# Cas2 from Staphylococcus devriesei: pairing with an exposed strand

## The chemical problem

The target is the CRISPR-associated endonuclease Cas2 from Staphylococcus devriesei, a small protein that helps bacteria store fragments of invading DNA. The site centres on a strand, target residues R3 to D12, whose backbone is open to a partner. Around it lie greasy side chains: L8, M10, I43 and I45 on the strands, and I58, V61 and F65 on a helix. R3 and R6 add positive charge. A binder has to satisfy the backbone, cover the grease and answer the arginines all at once.

Target sequence: SYRFMRVLLMFDLPVETKQQRRIYSKFRKRLIEDGFLMMQYSIYIKSVINKDAADLTIRRVNAFFT

Starting binder, 93 residues: MRLLITYVIDYEGDKESRRVLIKIKISEDEGETLEIEAKEVKSSKDLIEILRKVSDFLKEQGAKAKLPFMLGDELHVFDHDSLEEVEKFLKEQ

Computed backbone of the complex, before any changes:
Amino acid sequence: SYRFMRVLLMFDLPVETKQQRRIYSKFRKRLIEDGFLMMQYSIYIKSVINKDAADLTIRRVNAFFT
Amino acid sequence: MRLLITYVIDYEGDKESRRVLIKIKISEDEGETLEIEAKEVKSSKDLIEILRKVSDFLKEQGAKAKLPFMLGDELHVFDHDSLEEVEKFLKEQ
């Protein structure tokens, strides 16, 4: 079977201060390194092969976001 | 305000057989979190119900975020003002 799953992600982070912009850039970089592709500003998508991979991806993203 | 919305969409070829909506997190120390349990989405009515819950939660938080979802390979984005249009569109699918 050619079944797959997608993790669709949207985020909003403030970028008014230098520290906030650093946090934004770091989060975006981590998403790209994890295999996400930008669809639109602040909307990212990643195709994964199964539910376990999706669950792991979501756990990593939540860790990046703290 | 820090906002993170994640969706898991389950595909089987060109048909969507289920969707998994995992988690919406507003990241402040005491911010609100909406967690919708992953479940099998069998119909457009099930999807509309989930999208409405997400929209209502964001409205209660004062967030004016545009919400993404996928139908096949098409990205769709809606907000509180366009939810009725999304419902109409989904009923036609």
């Amino acid at each position: 079977s050619y079944r797959f799953m997608r993790v669709l992600l949207m985020f909003d982070l403030p970028v008014e201060t230098k520290q906030q912009r650093r946090i934004y850039s770091k989060f975006r970089k981590r998403l790209i390194e994890d295999g996400f592709l930008m669809m639109q500003y602040s909307i990212y998508i990643k195709s994964v092969i199964n539910k376990d991979a999706a669950d792991l991806t979501i756990r990593r993203v939540n860790a990046f976001f703290t | 305000m820090r906002l993170l919305i994640t969706y898991v969409i389950d595909y089987e070829g060109d048909k969507e057989s289920r969707r998994v909506l995992i988690k919406i997190k507003i990241s402040e120390d005491e911010g609100e979190t909406l967690e919708i349990e992953a479940k099998e989405v069998k119909s457009s009515k099930d999807l509309i119900e989930i999208l409405r819950k997400v929209s209502d939660f964001l409205k209660e938080q004062g967030a004016k975020a545009k919400l993404p979802f996928m139908l096949g390979d098409e990205l769709h984005v809606f907000d509180h003002d366009s939810l009725e249009e999304v419902e109409k569109f989904l009923k036609e699918q």

Structures and binding effects on this page are all computed; nothing here has been measured.

The starting binder lays its strand 1 against the target strand, with L3, I5, Y7, I9 and Y11 pairing backbone to backbone with target D12, M10, L8, R6 and F4. Strands 4 and 5 cover the neighbouring grease. Each mutant below is compared with the reference, meaning the best design so far, and replaces it only where the text says so.

## Strand 1, facing R3 and the helix

The first mutant changes D to I at position 10. In the reference, D10 forms a salt bridge with target R3 and packs against target M5. Predicted binding change for D10I: a decrease, and the reference stays. The mutant has no reliable modelled pose, so its new contacts are unknown. A likely reason is charge, since isoleucine has none to offer R3.

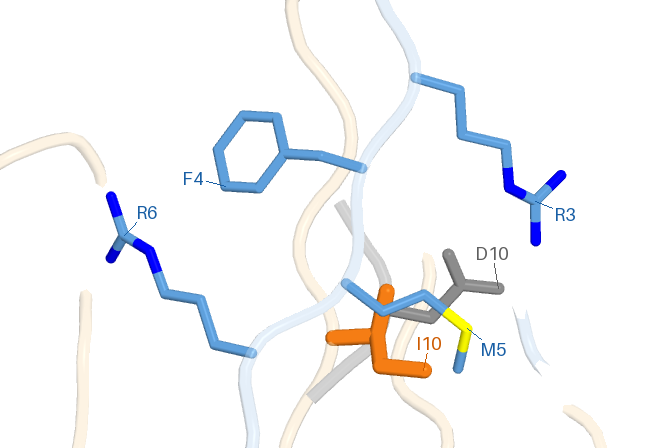
D10I laid onto the earlier design's pose, with the old side chain gray, the new one orange and target residues R3, F4, M5 and R6 blue. Throughout, dashed lines are the polar contacts of just the one model drawn; the text goes by what most predictions agree on, which may be fewer bonds.

The next mutant carries two replacements, L to F at position 4 and E to D at position 12. L4 sits against target L9, V61, N62 and F65, while E12 only grazes target Y2. The pair is annotated as affinity-reducing by prediction, and neither replacement is kept. No dependable pose comes with it. The bulkier phenylalanine may fit poorly beside the helix, but the two replacements arrive together and the loss can't be assigned to either.

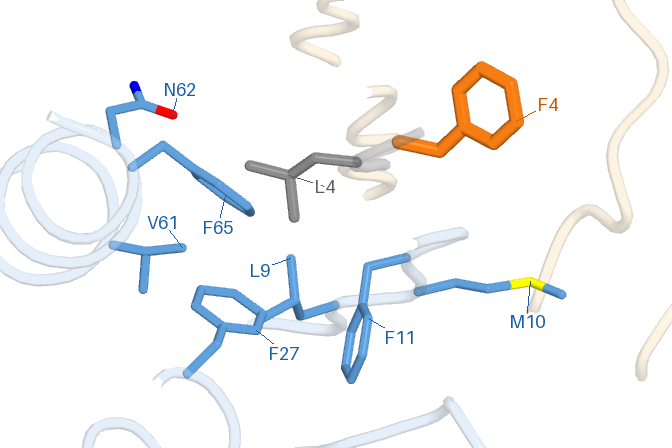
L4F beside target residues L9, M10, F11, F27, V61, N62 and F65.

## Strand 4 and helix 1

At position 68, on strand 4, the replacement is P to M. P68 covers target L8, M10 and I43, in the greasy middle of the site. Given P68M, the variant is expected to fall far short of the reference in binding the target, so proline stays. The model gives no trustworthy placement for the methionine. Its longer side chain may be too large for the space that the compact proline ring fills.

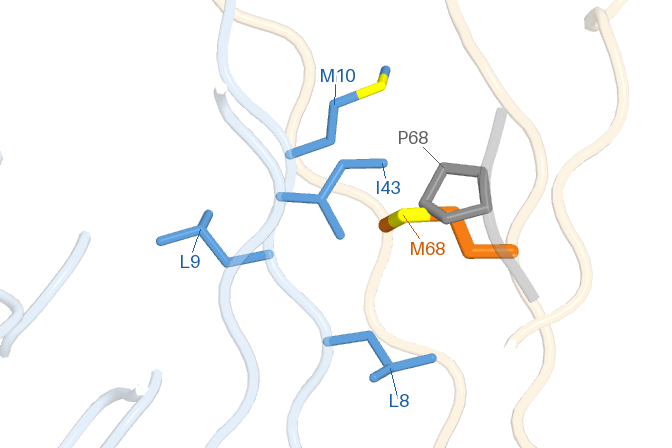
P68M beside target residues L8, L9, M10 and I43.

Position 61 lies on helix 1, where Q61 has no steady contact with the target. The replacement is Q to L. On the matter of Q61L, predicted binding improves, and this mutant becomes the reference. L61 doesn't contact the target either. The one listed gain is elsewhere, where binder V77 now packs against target I43. The contacts don't show how a change on the helix would bring that about.

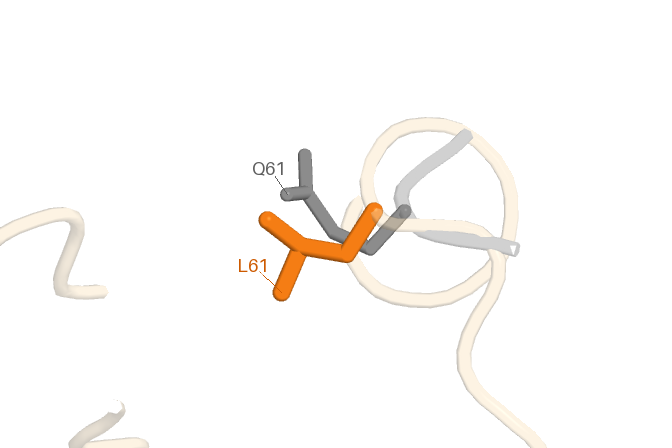
Q61L on helix 1, with no target residue close enough to be drawn.

## Strand 1 and its leading end

Position 4 comes up again, this time as L to G. In the current reference L4 packs on target V61, N62 and F65. Predicted binding change for L4G: a large decrease, and leucine is retained. There is no confident pose to read. Glycine has no side chain, so it probably leaves the greasy helix surface uncovered.

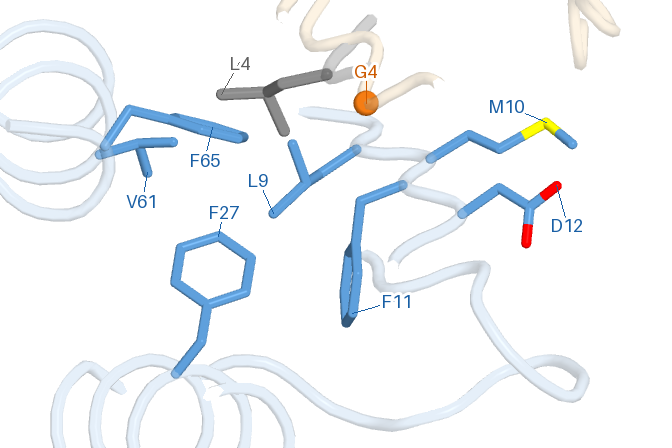
L4G beside target residues L9, M10, F11, D12, F27, V61 and F65.

Another double mutant combines R to L at position 2 with V to E at position 8. The side chain of R2 hydrogen-bonds to the backbone of target F65 and packs on target L13 and F65; V8 packs on target M5 and I58. Together the replacements are annotated as strongly affinity-reducing by prediction, and the reference is unchanged. The pose is again unreliable. Leucine can't make arginine's hydrogen bond, and glutamate brings charge to a greasy patch, so either could contribute; this mutant doesn't separate them.

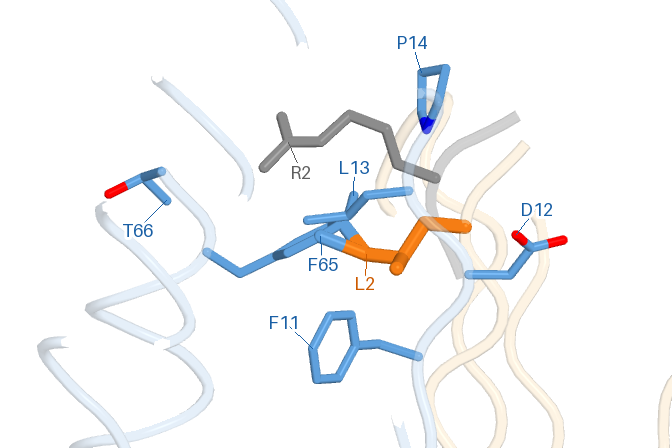
R2L beside target residues F11, D12, L13, P14, F65 and T66.

Position 10 returns with D to L. In this reference's model D10 packs on target M5, though the salt bridge to R3 seen at the start is not listed. Given D10L, the variant is expected to fall far short of the reference in binding the target, and aspartate stays. L10 still packs on M5, so that contact alone can't account for the loss. As with D10I, the missing negative charge near target R3 is the likelier cause.

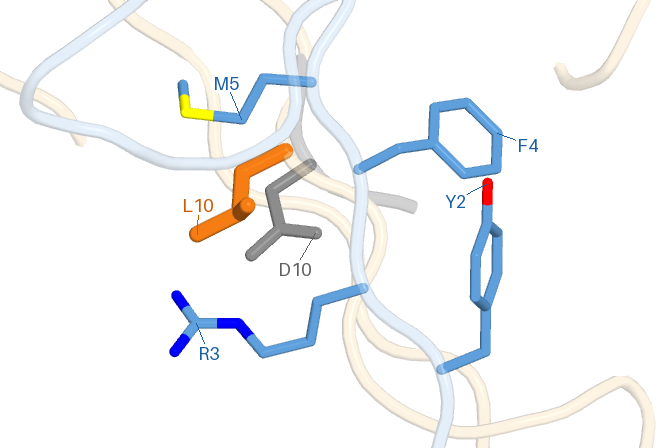
D10L beside target residues Y2, R3, F4 and M5.

Next is R to E at position 2, on its own. R2 has the same contacts as before: the hydrogen bond to the backbone of target F65, and packing on L13 and F65. On the matter of R2E, predicted binding suffers badly, and arginine is kept. No firm pose is available for E2. Glutamate is shorter and reverses the charge, so it probably can't stand in for arginine here.

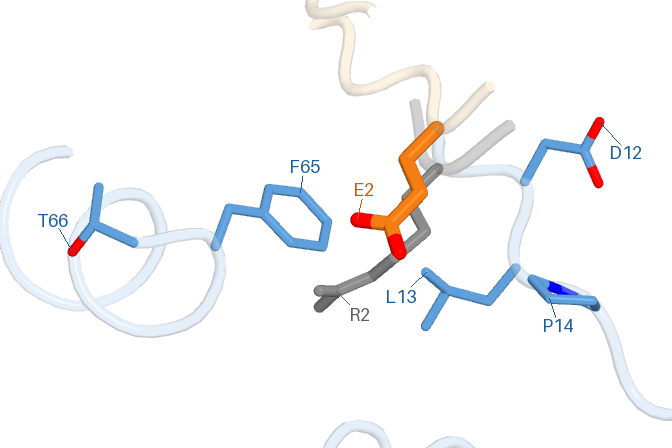
R2E beside target residues D12, L13, P14, F65 and T66.

## The far end of strand 1 and its middle

The replacement at position 11 is Y to F. In the reference's model Y11 makes only slight contact with target Y2, although in the starting design it pairs with target F4. Predicted binding change for Y11F: none to speak of, and tyrosine stays. F11 is modelled pairing backbone to backbone with F4 and packing on it. Phenylalanine keeps the aromatic ring and loses only the hydroxyl, which suggests that the hydroxyl matters little.

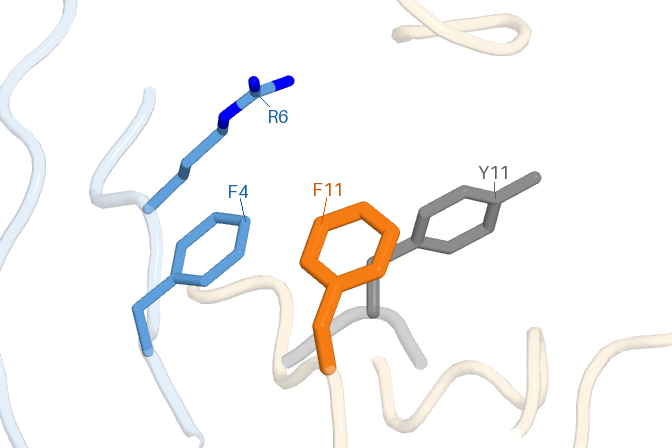
Y11F beside target residues F4 and R6.

A third replacement at position 10 is D to E. D10 still packs on target M5 in the reference. D10E is annotated as affinity-enhancing by prediction, and it is carried forward as the new reference. E10 keeps the packing on M5, and binder G13 gains a backbone pairing with target Y2. Glutamate keeps the negative charge that isoleucine and leucine lack, on a slightly longer arm, which plausibly suits the ground near R3.

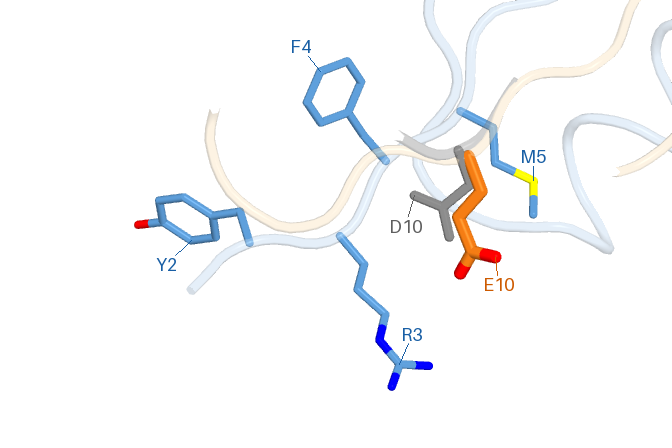
D10E beside target residues Y2, R3, F4 and M5.

The following mutant joins Y to Q at position 7 with K to E at position 53. Y7 pairs through its backbone with target L8 and packs on it; K53, on helix 1, has no steady target contact. Given Y7Q with K53E, the variant is expected to surpass the reference in binding the target, and both replacements are carried forward. Q7 keeps both contacts with L8, and E53 still touches nothing on the target. Binder V77 gains packing on target Q40, while E12 loses its packing on R3. These contacts don't explain the gain, nor say which replacement earns it.

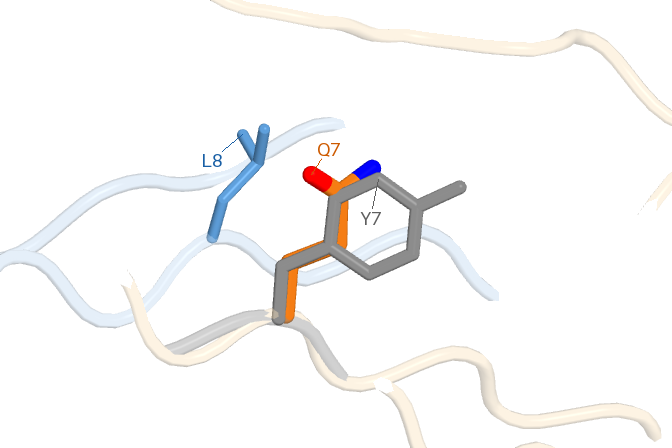
Y7Q beside target residue L8.

## The loop at position 18, and strand 4 again

R18 sits in a loop and packs on target F4. The replacement is R to Q. On the matter of R18Q, predicted binding is about unaffected, and arginine stays in the reference. Q18 makes only light contact with F4, so the fuller packing seems to be worth little.

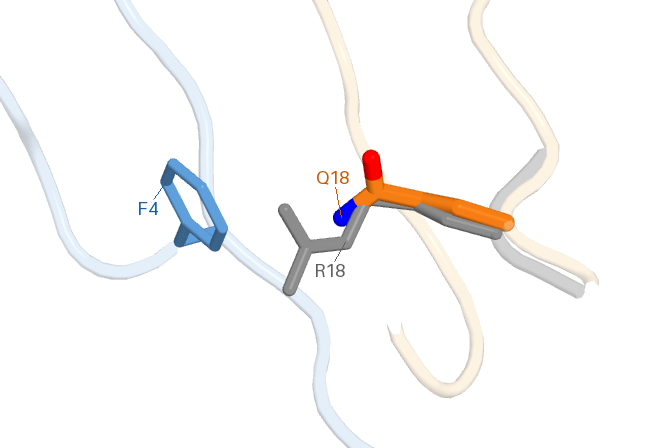
R18Q beside target residue F4.

On strand 4, M70 packs on target I45, and the replacement is M to I. Predicted binding change for M70I: a decrease, and methionine stays. I70 packs on target L8 instead. Elsewhere, the backbone hydrogen bond from binder G72 to target R6 disappears, as do the packing of T6 on I58 and of L75 on L8; L3 packs on D12, K23 packs on F65, and R19 forms a salt bridge with D55. Isoleucine is shorter than methionine and may simply not reach I45.

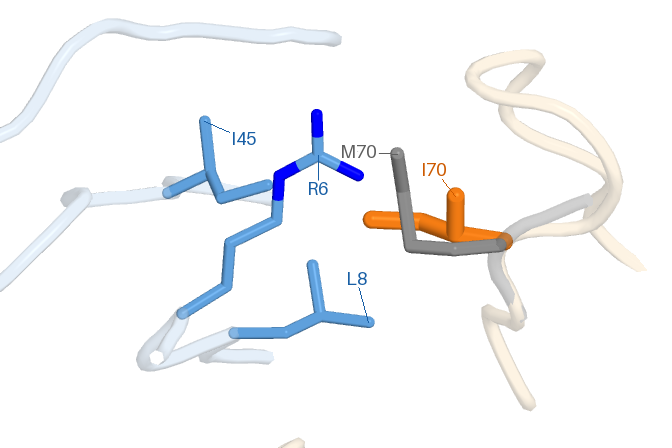
M70I beside target residues R6, L8 and I45.

## Positions 32 and 54, away from the contact face

R to Q at position 18 reappears, now with E to R at position 32. R18 packs on target F4, and E32 has no steady target contact. The pair is annotated as roughly affinity-neutral by prediction, and neither replacement is taken up. Q18 again touches F4 lightly and R32 touches nothing steadily, which fits the result for R18Q alone.

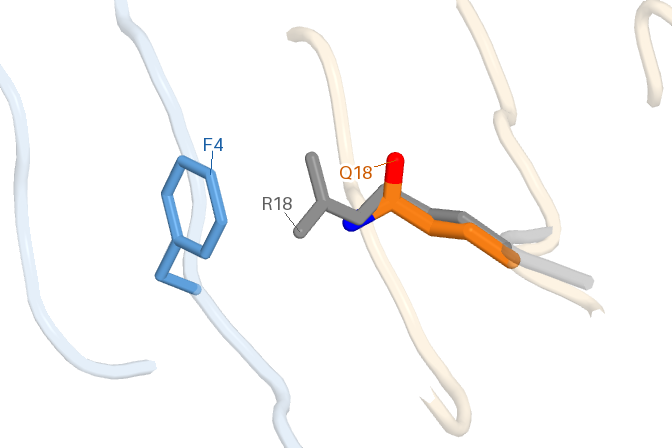
R18Q, from the mutant that also carries E32R, beside target residue F4.

V54 lies on helix 1 without a steady target contact, and the replacement is V to A. Given V54A, the variant is expected to about equal the reference in binding the target, and valine remains. A54 makes no target contact either, so trimming the side chain here appears to change little.

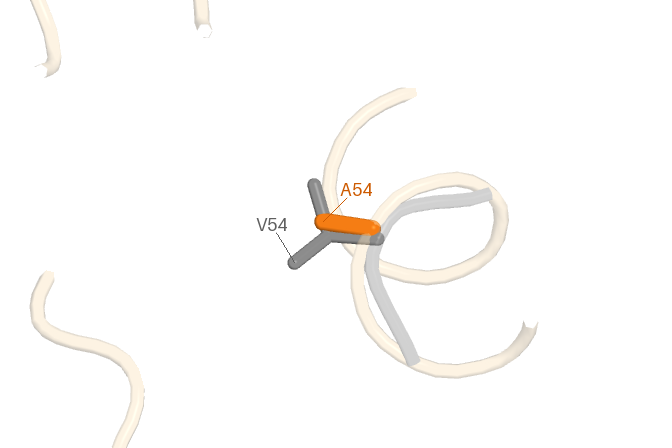
V54A on helix 1, with no target residue close enough to be drawn.

## Charge near R3, the proline, and position 80

At position 12 the replacement is E to K. E12 touches target Y2 and R3 only lightly. On the matter of E12K, predicted binding suffers heavily, and glutamate stays. K12 touches the same two residues just as lightly, while L3 gains packing on D12 and V77 loses Q40. Lysine puts a positive charge near the positive R3, so repulsion is a reasonable inference.

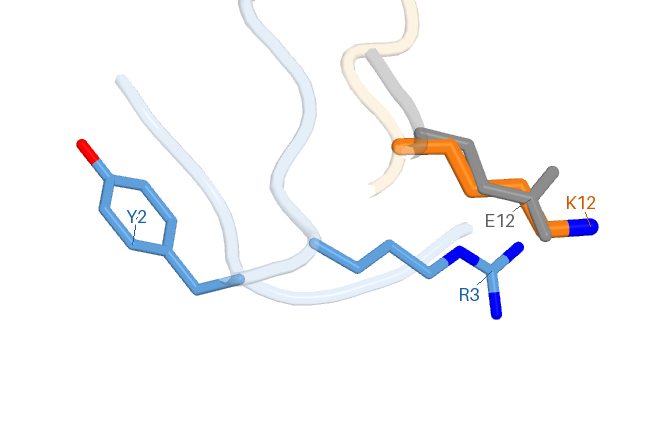
E12K beside target residues Y2 and R3.

Position 68 is tried once more, as P to L, with proline still covering target L8, M10 and I43. Predicted binding change for P68L: a large decrease, and proline stays. L68 packs on the same three residues. Q7 and L75 lose packing on L8, and V77 loses Q40, while L3, V8 and I9 gain packing on D12, M5 and L8. Leucine, like methionine, is bulkier than proline, and may disturb its surroundings even with its own contacts intact.

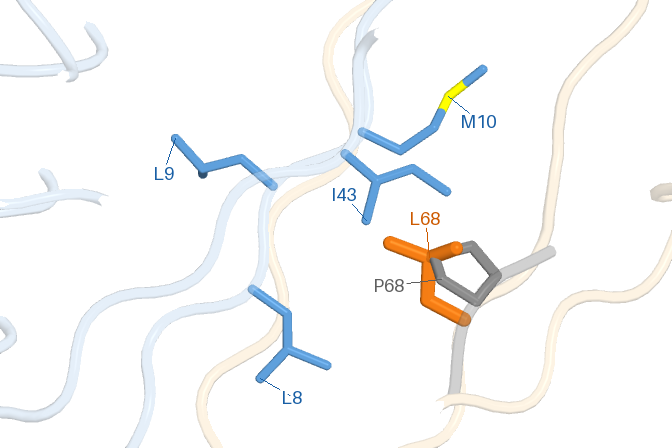
P68L beside target residues L8, L9, M10 and I43.

H80 lies in a loop with no steady target contact, and the replacement is H to Y. H80Y is annotated as affinity-reducing by prediction, and histidine stays. Y80 doesn't contact the target either, so the contacts leave this loss unexplained.

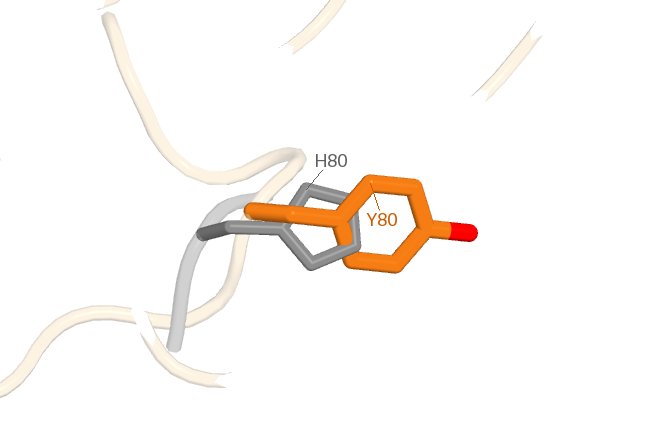
H80Y in its loop, with no target residue close enough to be drawn.

## The overall best

The best design is the reference set by Y7Q with K53E, which also carries Q61L and D10E. It is predicted to bind far better than the starting design. In its model E10 forms a salt bridge with target R3, and strand 1 keeps its backbone pairing from L3 to Y11.

Final binder: MRLLITQVIEYEGDKESRRVLIKIKISEDEGETLEIEAKEVKSSKDLIEILREVSDFLKELGAKAKLPFMLGDELHVFDHDSLEEVEKFLKEQ

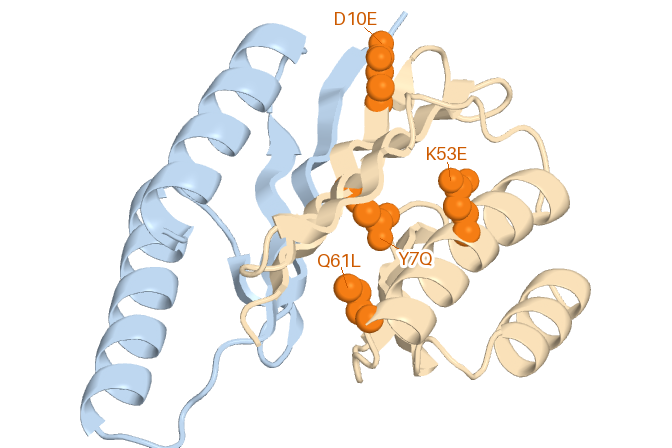
The whole final complex, with the target pale blue, the binder pale orange and the side chains that differ from the start as orange spheres.

## What this target wants from a binder

The predictions favor a strand that pairs along target F4 to D12, with side chains chosen place by place. Position 10 wants a negative charge near R3: glutamate does better than aspartate, and both greasy replacements lose. Position 12 also seems to call for an acid, since lysine does badly; aspartate is tested only alongside L4F, so its own effect is open. Position 2 favors arginine, as glutamate alone costs a great deal and leucine fails in company with V8E.

Position 4 needs a greasy side chain to cover the helix. Glycine is a poor choice, and phenylalanine is doubtful because it comes paired with E12D. Position 68 favors compact proline over methionine or leucine, and position 70 favors methionine over isoleucine. Position 11 accepts either tyrosine or phenylalanine, and position 18 tolerates glutamine. Glutamine at position 7 is compatible with a better design, though its share of the credit can't be separated from K53E.

Residues that never touch the target still deserve attention: Q61L is predicted to help and H80Y to hurt, neither for a reason the contacts reveal. Above all, the predictions advise against removing the acid near R3, placing positive charge beside it, or judging a replacement only by whether it keeps its contacts. L10 and L68 both keep theirs and are still predicted to lose heavily.